# Mutating a nanobody against aspartate–tRNA ligase

Our target, aspartate–tRNA ligase from Sphingomonadales, or possibly one domain of it: MGCVLSILPASVTAQGKPVPYWASIRTEKAFMRVGPGPDFPIEWVYKRENLPITVVRRHEGFRLVRDPDGAQGWISASLLSETRTAIVIGDGVAEMREKPSADAKLLWRVEPGRTGRLGACKAGWCRFNTEGHQGWIPDKKIYGDGEPAK

Our starting binder, a nanobody: QVQLVESGGGPVEAGGSLRLSCAASGRTYSNVILAWFRQAPGKEREFLSVLLIGNGETSIADSVKGRFTMSRDPAKITVYLQMNGLKPEDTAVYYCAADRKNTDGRVDALSGYDDWGQGTQVTVSS

The predicted pose of the binder on its target:
């Protein structure tokens, strides 16, 4: 393998997204294992659909994930989606508004721990949809926007 | 609340096999976590296996790995414990359990079971 420009290694075309990347738990419940395979013991069960998580490593049908608290473990890829989601964080409710502005009409108050689909972000606000309630939420009140931590 | 009924227990000779069944009813079955436990006389209840209904994933305790497998009938609200190579120390009451309905977040995989069947006796003779 020379040092030439013509390098399109098959591994680049076969690998998918570079890690880390955003994903979410697509089911209401997901097993988190101590290792990357069905023979590894389950340590935790996640009971939070649409939880945003970071995929930090792949191994066959399993993904090493990092959750919002920084906990890591292996989850079957079949229980994950690349759909962007977010979770409301911090103390007190998050206020969702009609427009991405603090002066806009208040539509919904959302308690911490609620998850939802994440849309476009601009000017410190993100489009958010939780249980069919849509609006703009302050990005400082959610986890799951922007780029995943390395 | 989930109602759980175990069946398929009984006497069996050492080296034999049994298949236990657990029929679940009383609510929508789509997202229940079902587990098998056993309790021998004078001993604490022992975790054996768990099944995640959403994708059919299972986990089996090391003490019975290679001999016991857990499965589901995708057409029914029923899960099974296939027990092979039975030994006298497998003698116990076997329980089916369903996870706690209103837990949320990251939960210990071996706890949090609220709904339990009445159990089915397995007796392994030498």
């Amino acid at each position: 393998m020379g040092c030439v420009l013509s390098i399109l290694p098959a591994s680049v075309t076969a690998q998918g997204k570079p890690v880390p990347y955003w994903a979410s738990i697509r089911t209401e419940k997901a097993f988190m294992r101590v290792g990357p395979g069905p023979d590894f013991p389950i340590e935790w069960v996640y009971k939070r659909e649409n939880l945003p998580i970071t995929v930090v490593r792949r191994h066959e049908g399993f993904r090493l994930v990092r959750d919002p608290d920084g906990a890591q473990g292996w989850i079957s890829a079949s229980l994950l989606s690349e759909t962007r989601t977010a979770i409301v964080i911090g103390d007190g409710v998050a206020e969702m508004r009609e427009k991405p502005s603090a002066d806009a009409k208040l539509l919904w108050r959302v308690e911490p721990g609620r998850t939802g689909r994440l849309g476009a972000c601009k000017a410190g606000w993100c489009r958010f949809n939780t249980e069919g309630h849509q609006g703009w939420i302050p990005d400082k009140k959610i986890y799951g926007d922007g780029e995943p931590a390395k | 609340q989930v109602q759980l009924v175990e069946s398929g227990g009984g006497p069996v000779e050492a080296g034999g096999s049994l298949r236990l069944s657990c029929a679940a009813s009383g609510r929508t079955y789509s997202n229940v976590i079902l587990a098998w436990f056993r309790q021998a006389p004078g001993k604490e209840r022992e975790f054996l296996s768990v099944l995640l209904i959403g994708n059919g994933e299972t986990s089996i305790a090391d003490s019975v790995k290679g001999r016991f497998t857990m499965s589901r009938d995708p057409a029914k609200i029923t899960v099974y414990l296939q027990m092979n190579g039975l030994k006298p120390e497998d003698t116990a009451v076997y329980y089916c359990a369903a996870d706690r309905k209103n837990t949320d977040g990251r939960v210990d995989a071996l706890s949090g079971y609220d709904d339990w069947g009445q159990g089915t006796q397995v007796t392994v003779s030498s």

The site centers on the target's E43–Y46 strand, with F31 and R33 on another strand and charged loop residues such as K29, K47 and R48 around them. Numbering runs sequentially along each chain, without an antibody scheme. Nothing here has been made or tested; structures and outcomes alike are computed.

## I33E/D104I

I33E/D104I on the target: probably a severe impairment. The model cannot place this mutant reliably. Originally, I33 in CDR1 rests against target K29 and V45, while D104 in CDR3 forms a salt bridge with target R48. We have put a charge into a greasy contact and removed one from an ion pair; either could be costly.

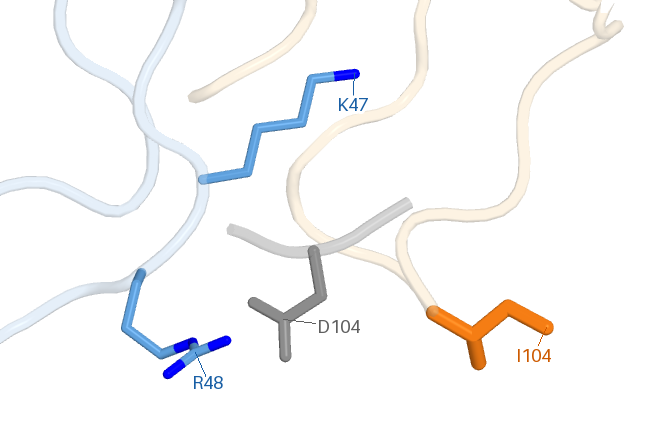
D104I near target K47 and R48, overlaid on the earlier pose, with the old side chain gray, the new orange and the target blue. Only one of the repeated predictions is pictured each time, with dashes for its possible hydrogen bonds; some don't hold up in repeat predictions, and the text doesn't count them.

## T58S/D104E

Predicted binding with T58S/D104E improves. Position 58 in CDR2 bonds to target R33 through its backbone, before and after. E104 keeps the R48 salt bridge, and the binder's R100 gains a backbone hydrogen bond to target K47. Glutamate's longer reach may help, though we cannot separate the two mutations. We carry both forward.

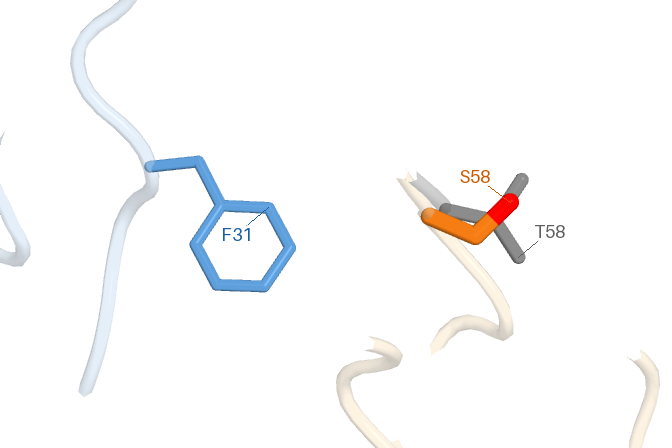
T58S with target F31.

## V50N/S59T

Modeling suggests that, upon V50N/S59T, the binder loses much of its affinity, and its placement becomes uncertain. These CDR2 positions had touched target F31 and I42, respectively. An amide may be a poor partner for the aromatic ring, and threonine's extra methyl may crowd its surroundings.

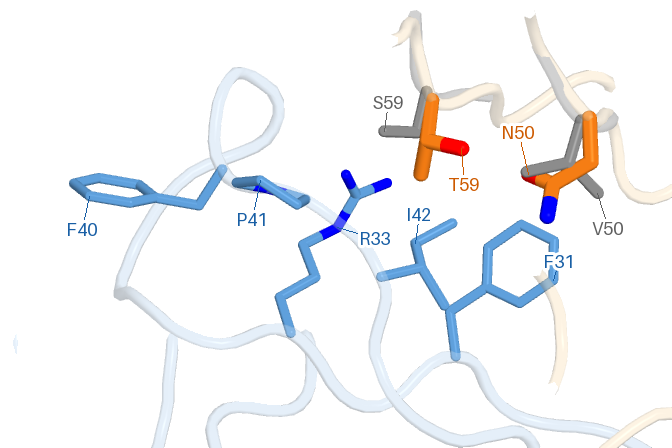
V50N/S59T on the earlier pose, near target F31, P41 and I42.

## R106Y/V107T

The predicted affinity of R106Y/V107T, set against the best design so far, comes out far behind. No dependable complex emerges. In CDR3, R106 had lain against target W44 and Y46 and formed salt bridges with D67 and D69, while V107 paired backbones with target V45. Tyrosine gives up the charge and threonine makes a nonpolar side chain polar; both are plausible culprits.

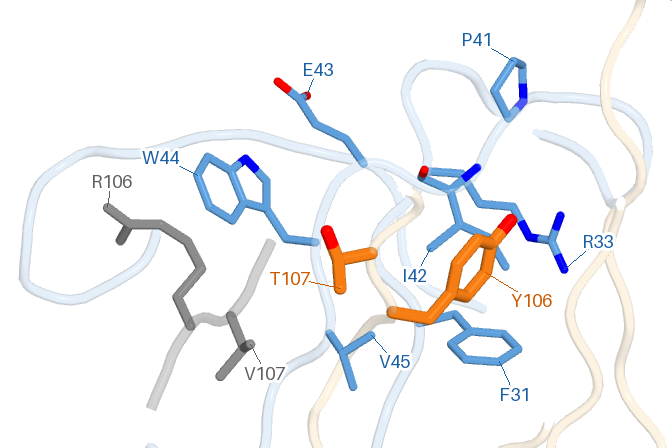
R106Y/V107T on the earlier pose, beside target I42 through V45.

## R100P/D108Y

Our model suggests that R100P/D108Y enhances recognition of the target. In CDR3, P100 loses arginine's backbone bond to target K47, and Y108 leans on target E43, whereas aspartate touched W44. Elsewhere, binder V50 reaches target I42, and S59 engages P41 and the I42 backbone, although D99 loses its salt bridge to K29. A better seating of CDR2 may outweigh the losses. Both mutations stay.

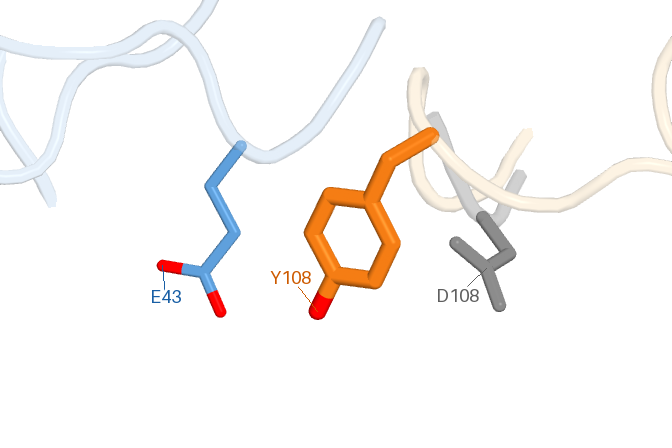
D108Y beside target E43, with the old binder overlaid on the new pose.

## E104D/Y108N

E104D/Y108N on the target: probable impairment. By now E104 lies along target W44, Y46, K47 and R48, bonding to the backbone of the last two. Aspartate retains only R48, including the salt bridge. N108 touches target W44 in place of E43. Either the shorter reach or the missing ring could explain the decline.

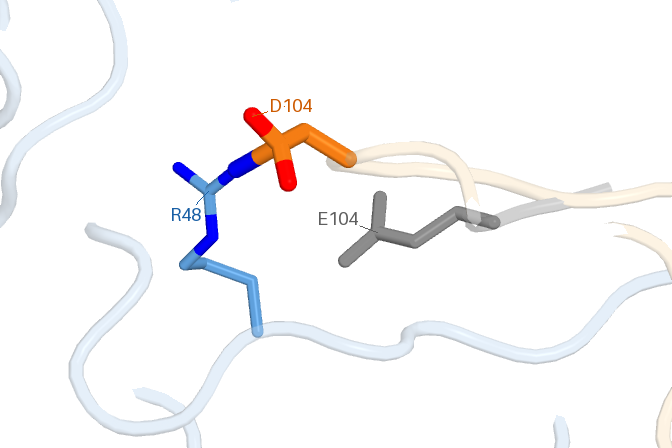
E104D beside target R48, with the old binder overlaid on the new pose.

## D99L/N102D

Computed binding with D99L/N102D worsens sharply. In CDR3, D99 had a salt bridge to target K47; leucine merely grazes V45. Position 102 only brushes the target as either residue, so the relocated charge apparently cannot substitute. Binder V50 also loses its contact with target F31.

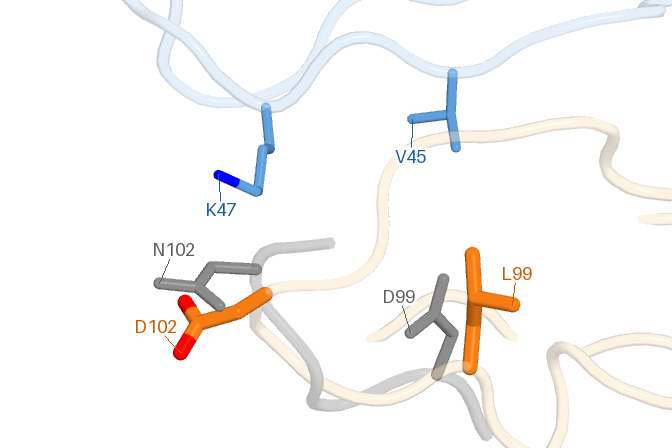
D99L/N102D with target V45 and K47.

## S59V/T103D

Modeling suggests that, upon S59V/T103D, the binder loses substantial affinity, with no trustworthy docking left. S59 had nestled against target P41 and I42 and hydrogen-bonded to the I42 backbone, which valine's side chain cannot do. T103 in CDR3 had bonded to target K47 through its backbone. Both threonine and valine at 59 now accompany large losses, hinting that branching fits poorly, though neither appears alone.

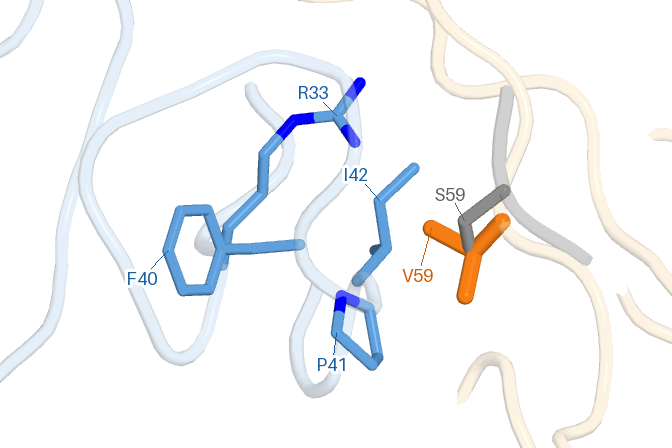
S59V on the earlier pose, near target F40, P41 and I42.

## E57D/P100N

The predicted affinity of E57D/P100N comes out ahead of the best design so far. D57 in CDR2 still touches target F31 but gives up the R33 salt bridge. N100 restores a backbone bond to target K47 as binder K101 loses one, and D99 regains target K29. Replacing proline may let CDR3 settle more favorably. We keep this pair.

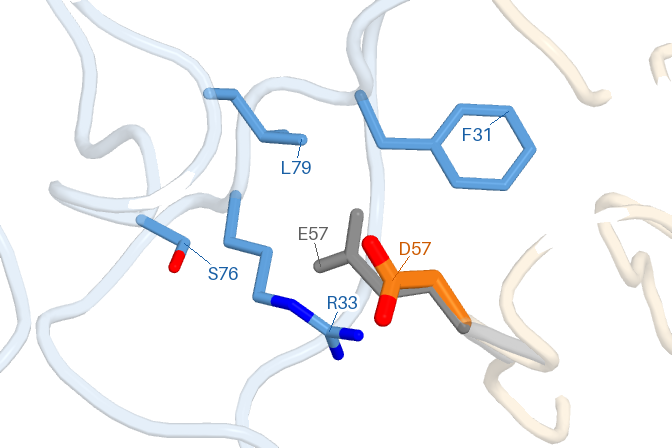
E57D with target F31, R33, S76 and L79.

## L52M/G105L

Our model suggests that L52M/G105L hinders recognition. M52 in CDR2 keeps leucine's contacts with target K29 and F31. L105 in CDR3 preserves the backbone pairing with target V45 and adds packing there. But look at its neighbors: E104 loses its bond to the target's R48 backbone, and V107 loses F31 and W44. Bulk in place of glycine may distort the loop.

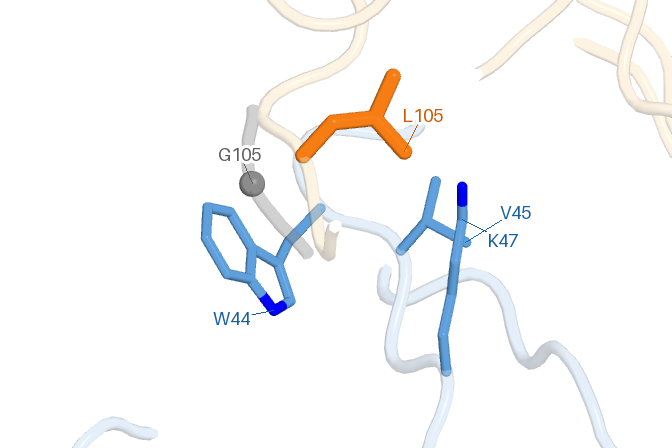
G105L with target W44, V45 and K47.

## Y29S/E104D

Y29S/E104D on the target: probably a wash. Binder position 29 in CDR1 has no lasting contact either way. This time D104 keeps target W44, Y46, the K47 backbone bond and the R48 salt bridge. Aspartate can apparently serve here, which casts some suspicion on Y108N in the earlier pairing. We stay with the best design so far.

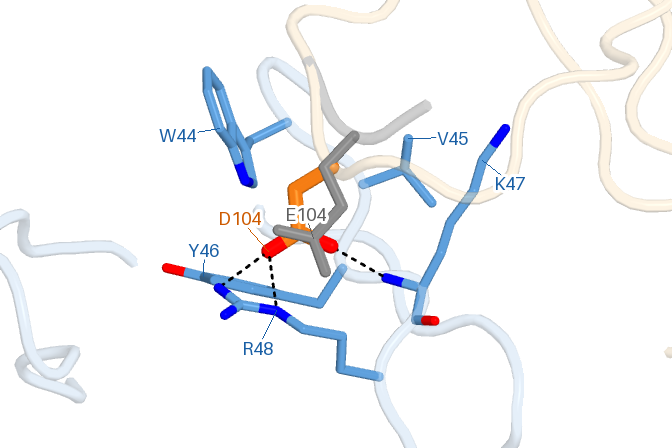
E104D with target W44 through R48.

## E104P/G105K

Predicted binding with E104P/G105K worsens greatly. Proline abandons glutamate's whole network and just skims target V45. K105 keeps the V45 backbone pairing and touches W44, but binder D99 loses its salt bridge to K47. Trading an acid for a base near target K47 and R48 is probably unfavorable, and both mutations restrict the backbone.

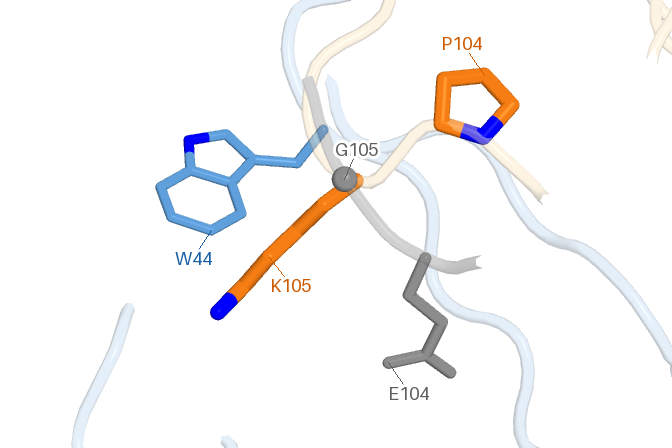
E104P/G105K near target W44, with the old binder overlaid on the new pose.

## D57Y/S58W

Modeling suggests that, upon D57Y/S58W, the binder retains its affinity. Y57 keeps target F31, reaches L79 and hydrogen-bonds to S78, while W58 maintains the backbone bond to R33. There seems to be room for large rings, but the added contacts bring no clear gain, and we leave them behind.

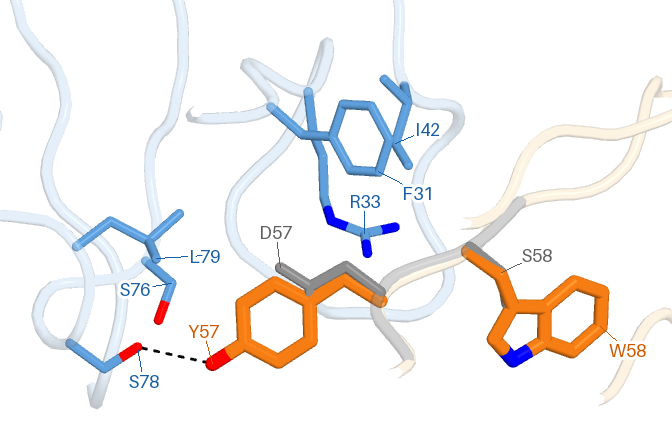
D57Y/S58W with target F31, R33, S78 and L79.

## T103F/R106H

The computed affinity of T103F/R106H comes out even with the best design so far. F103 preserves the backbone bond to target K47. R106 at this stage forms a salt bridge with target E43 and touches W44; histidine contacts both without the bridge. Arginine therefore looks dispensable in this setting, but we adopt neither mutation.

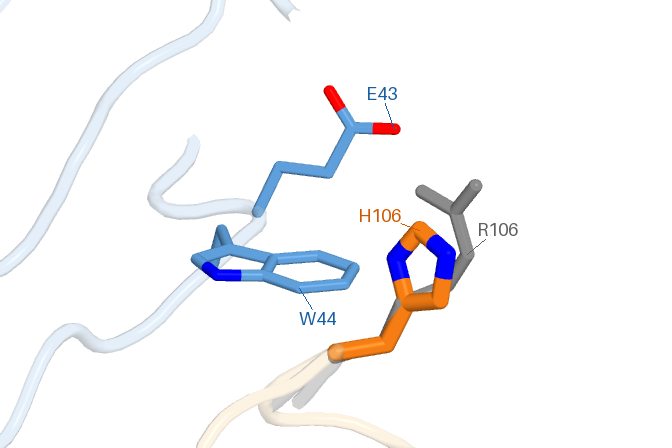
R106H with target E43 and W44.

## I33Q/E104D

Our model suggests that I33Q/E104D badly hinders recognition, leaving the complex unresolved. I33 had sat against target K29, F31 and V45, and E104 along W44 through R48. Since this same design tolerates E104D alongside Y29S, glutamine is the likelier cause. As with I33E, a polar group probably suits this hydrophobic contact poorly.

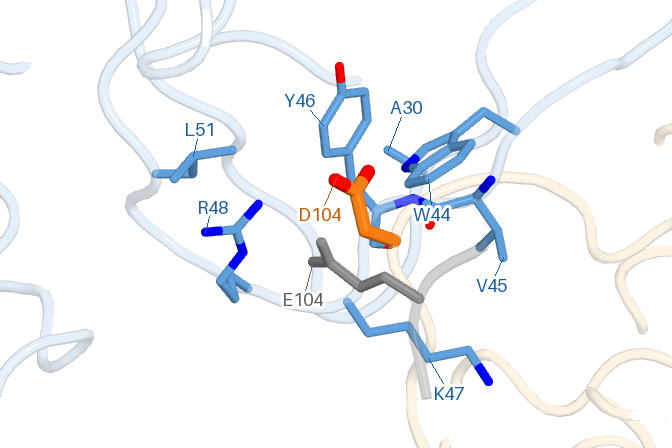
E104D on the earlier pose, near target W44 through R48.

## What this target wants

The best design overall carries E57D/T58S/R100N/D104E/D108Y. It is predicted to bind far better than the start, with a confidently modeled interface.

Its sequence: QVQLVESGGGPVEAGGSLRLSCAASGRTYSNVILAWFRQAPGKEREFLSVLLIGNGDSSIADSVKGRFTMSRDPAKITVYLQMNGLKPEDTAVYYCAADNKNTEGRVYALSGYDDWGQGTQVTVSS

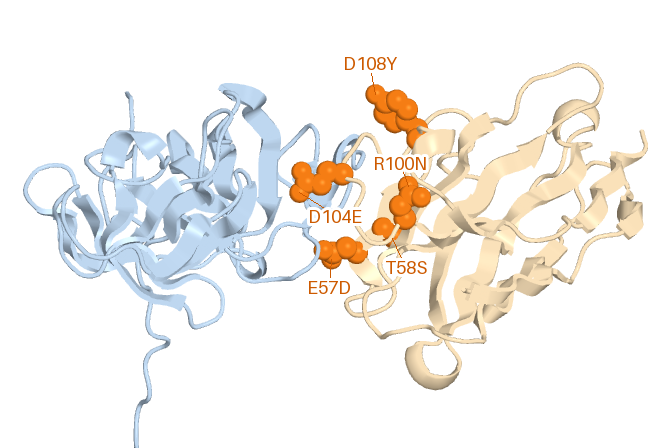
The final complex, with the target pale blue, the binder pale orange and side chains that differ from the start as orange spheres.

With mutations always paired, our conclusions about single positions remain inferences. The predictions favor hydrophobic binder residues at 33, 50, 52 and 107, covering target F31, I42 and V45. They favor acids at 99, facing target K29 and K47, and at 104, facing R48. They also favor a small serine at 59 beside target I42, glycine at 105 where CDR3 pairs with the target strand, and possibly tyrosine at 108.

Binder positions 57, 58, 103 and 106 look more forgiving. What the predictions advise against is polarity in the hydrophobic patch, loss of either acid, branching at 59 and bulk at 105.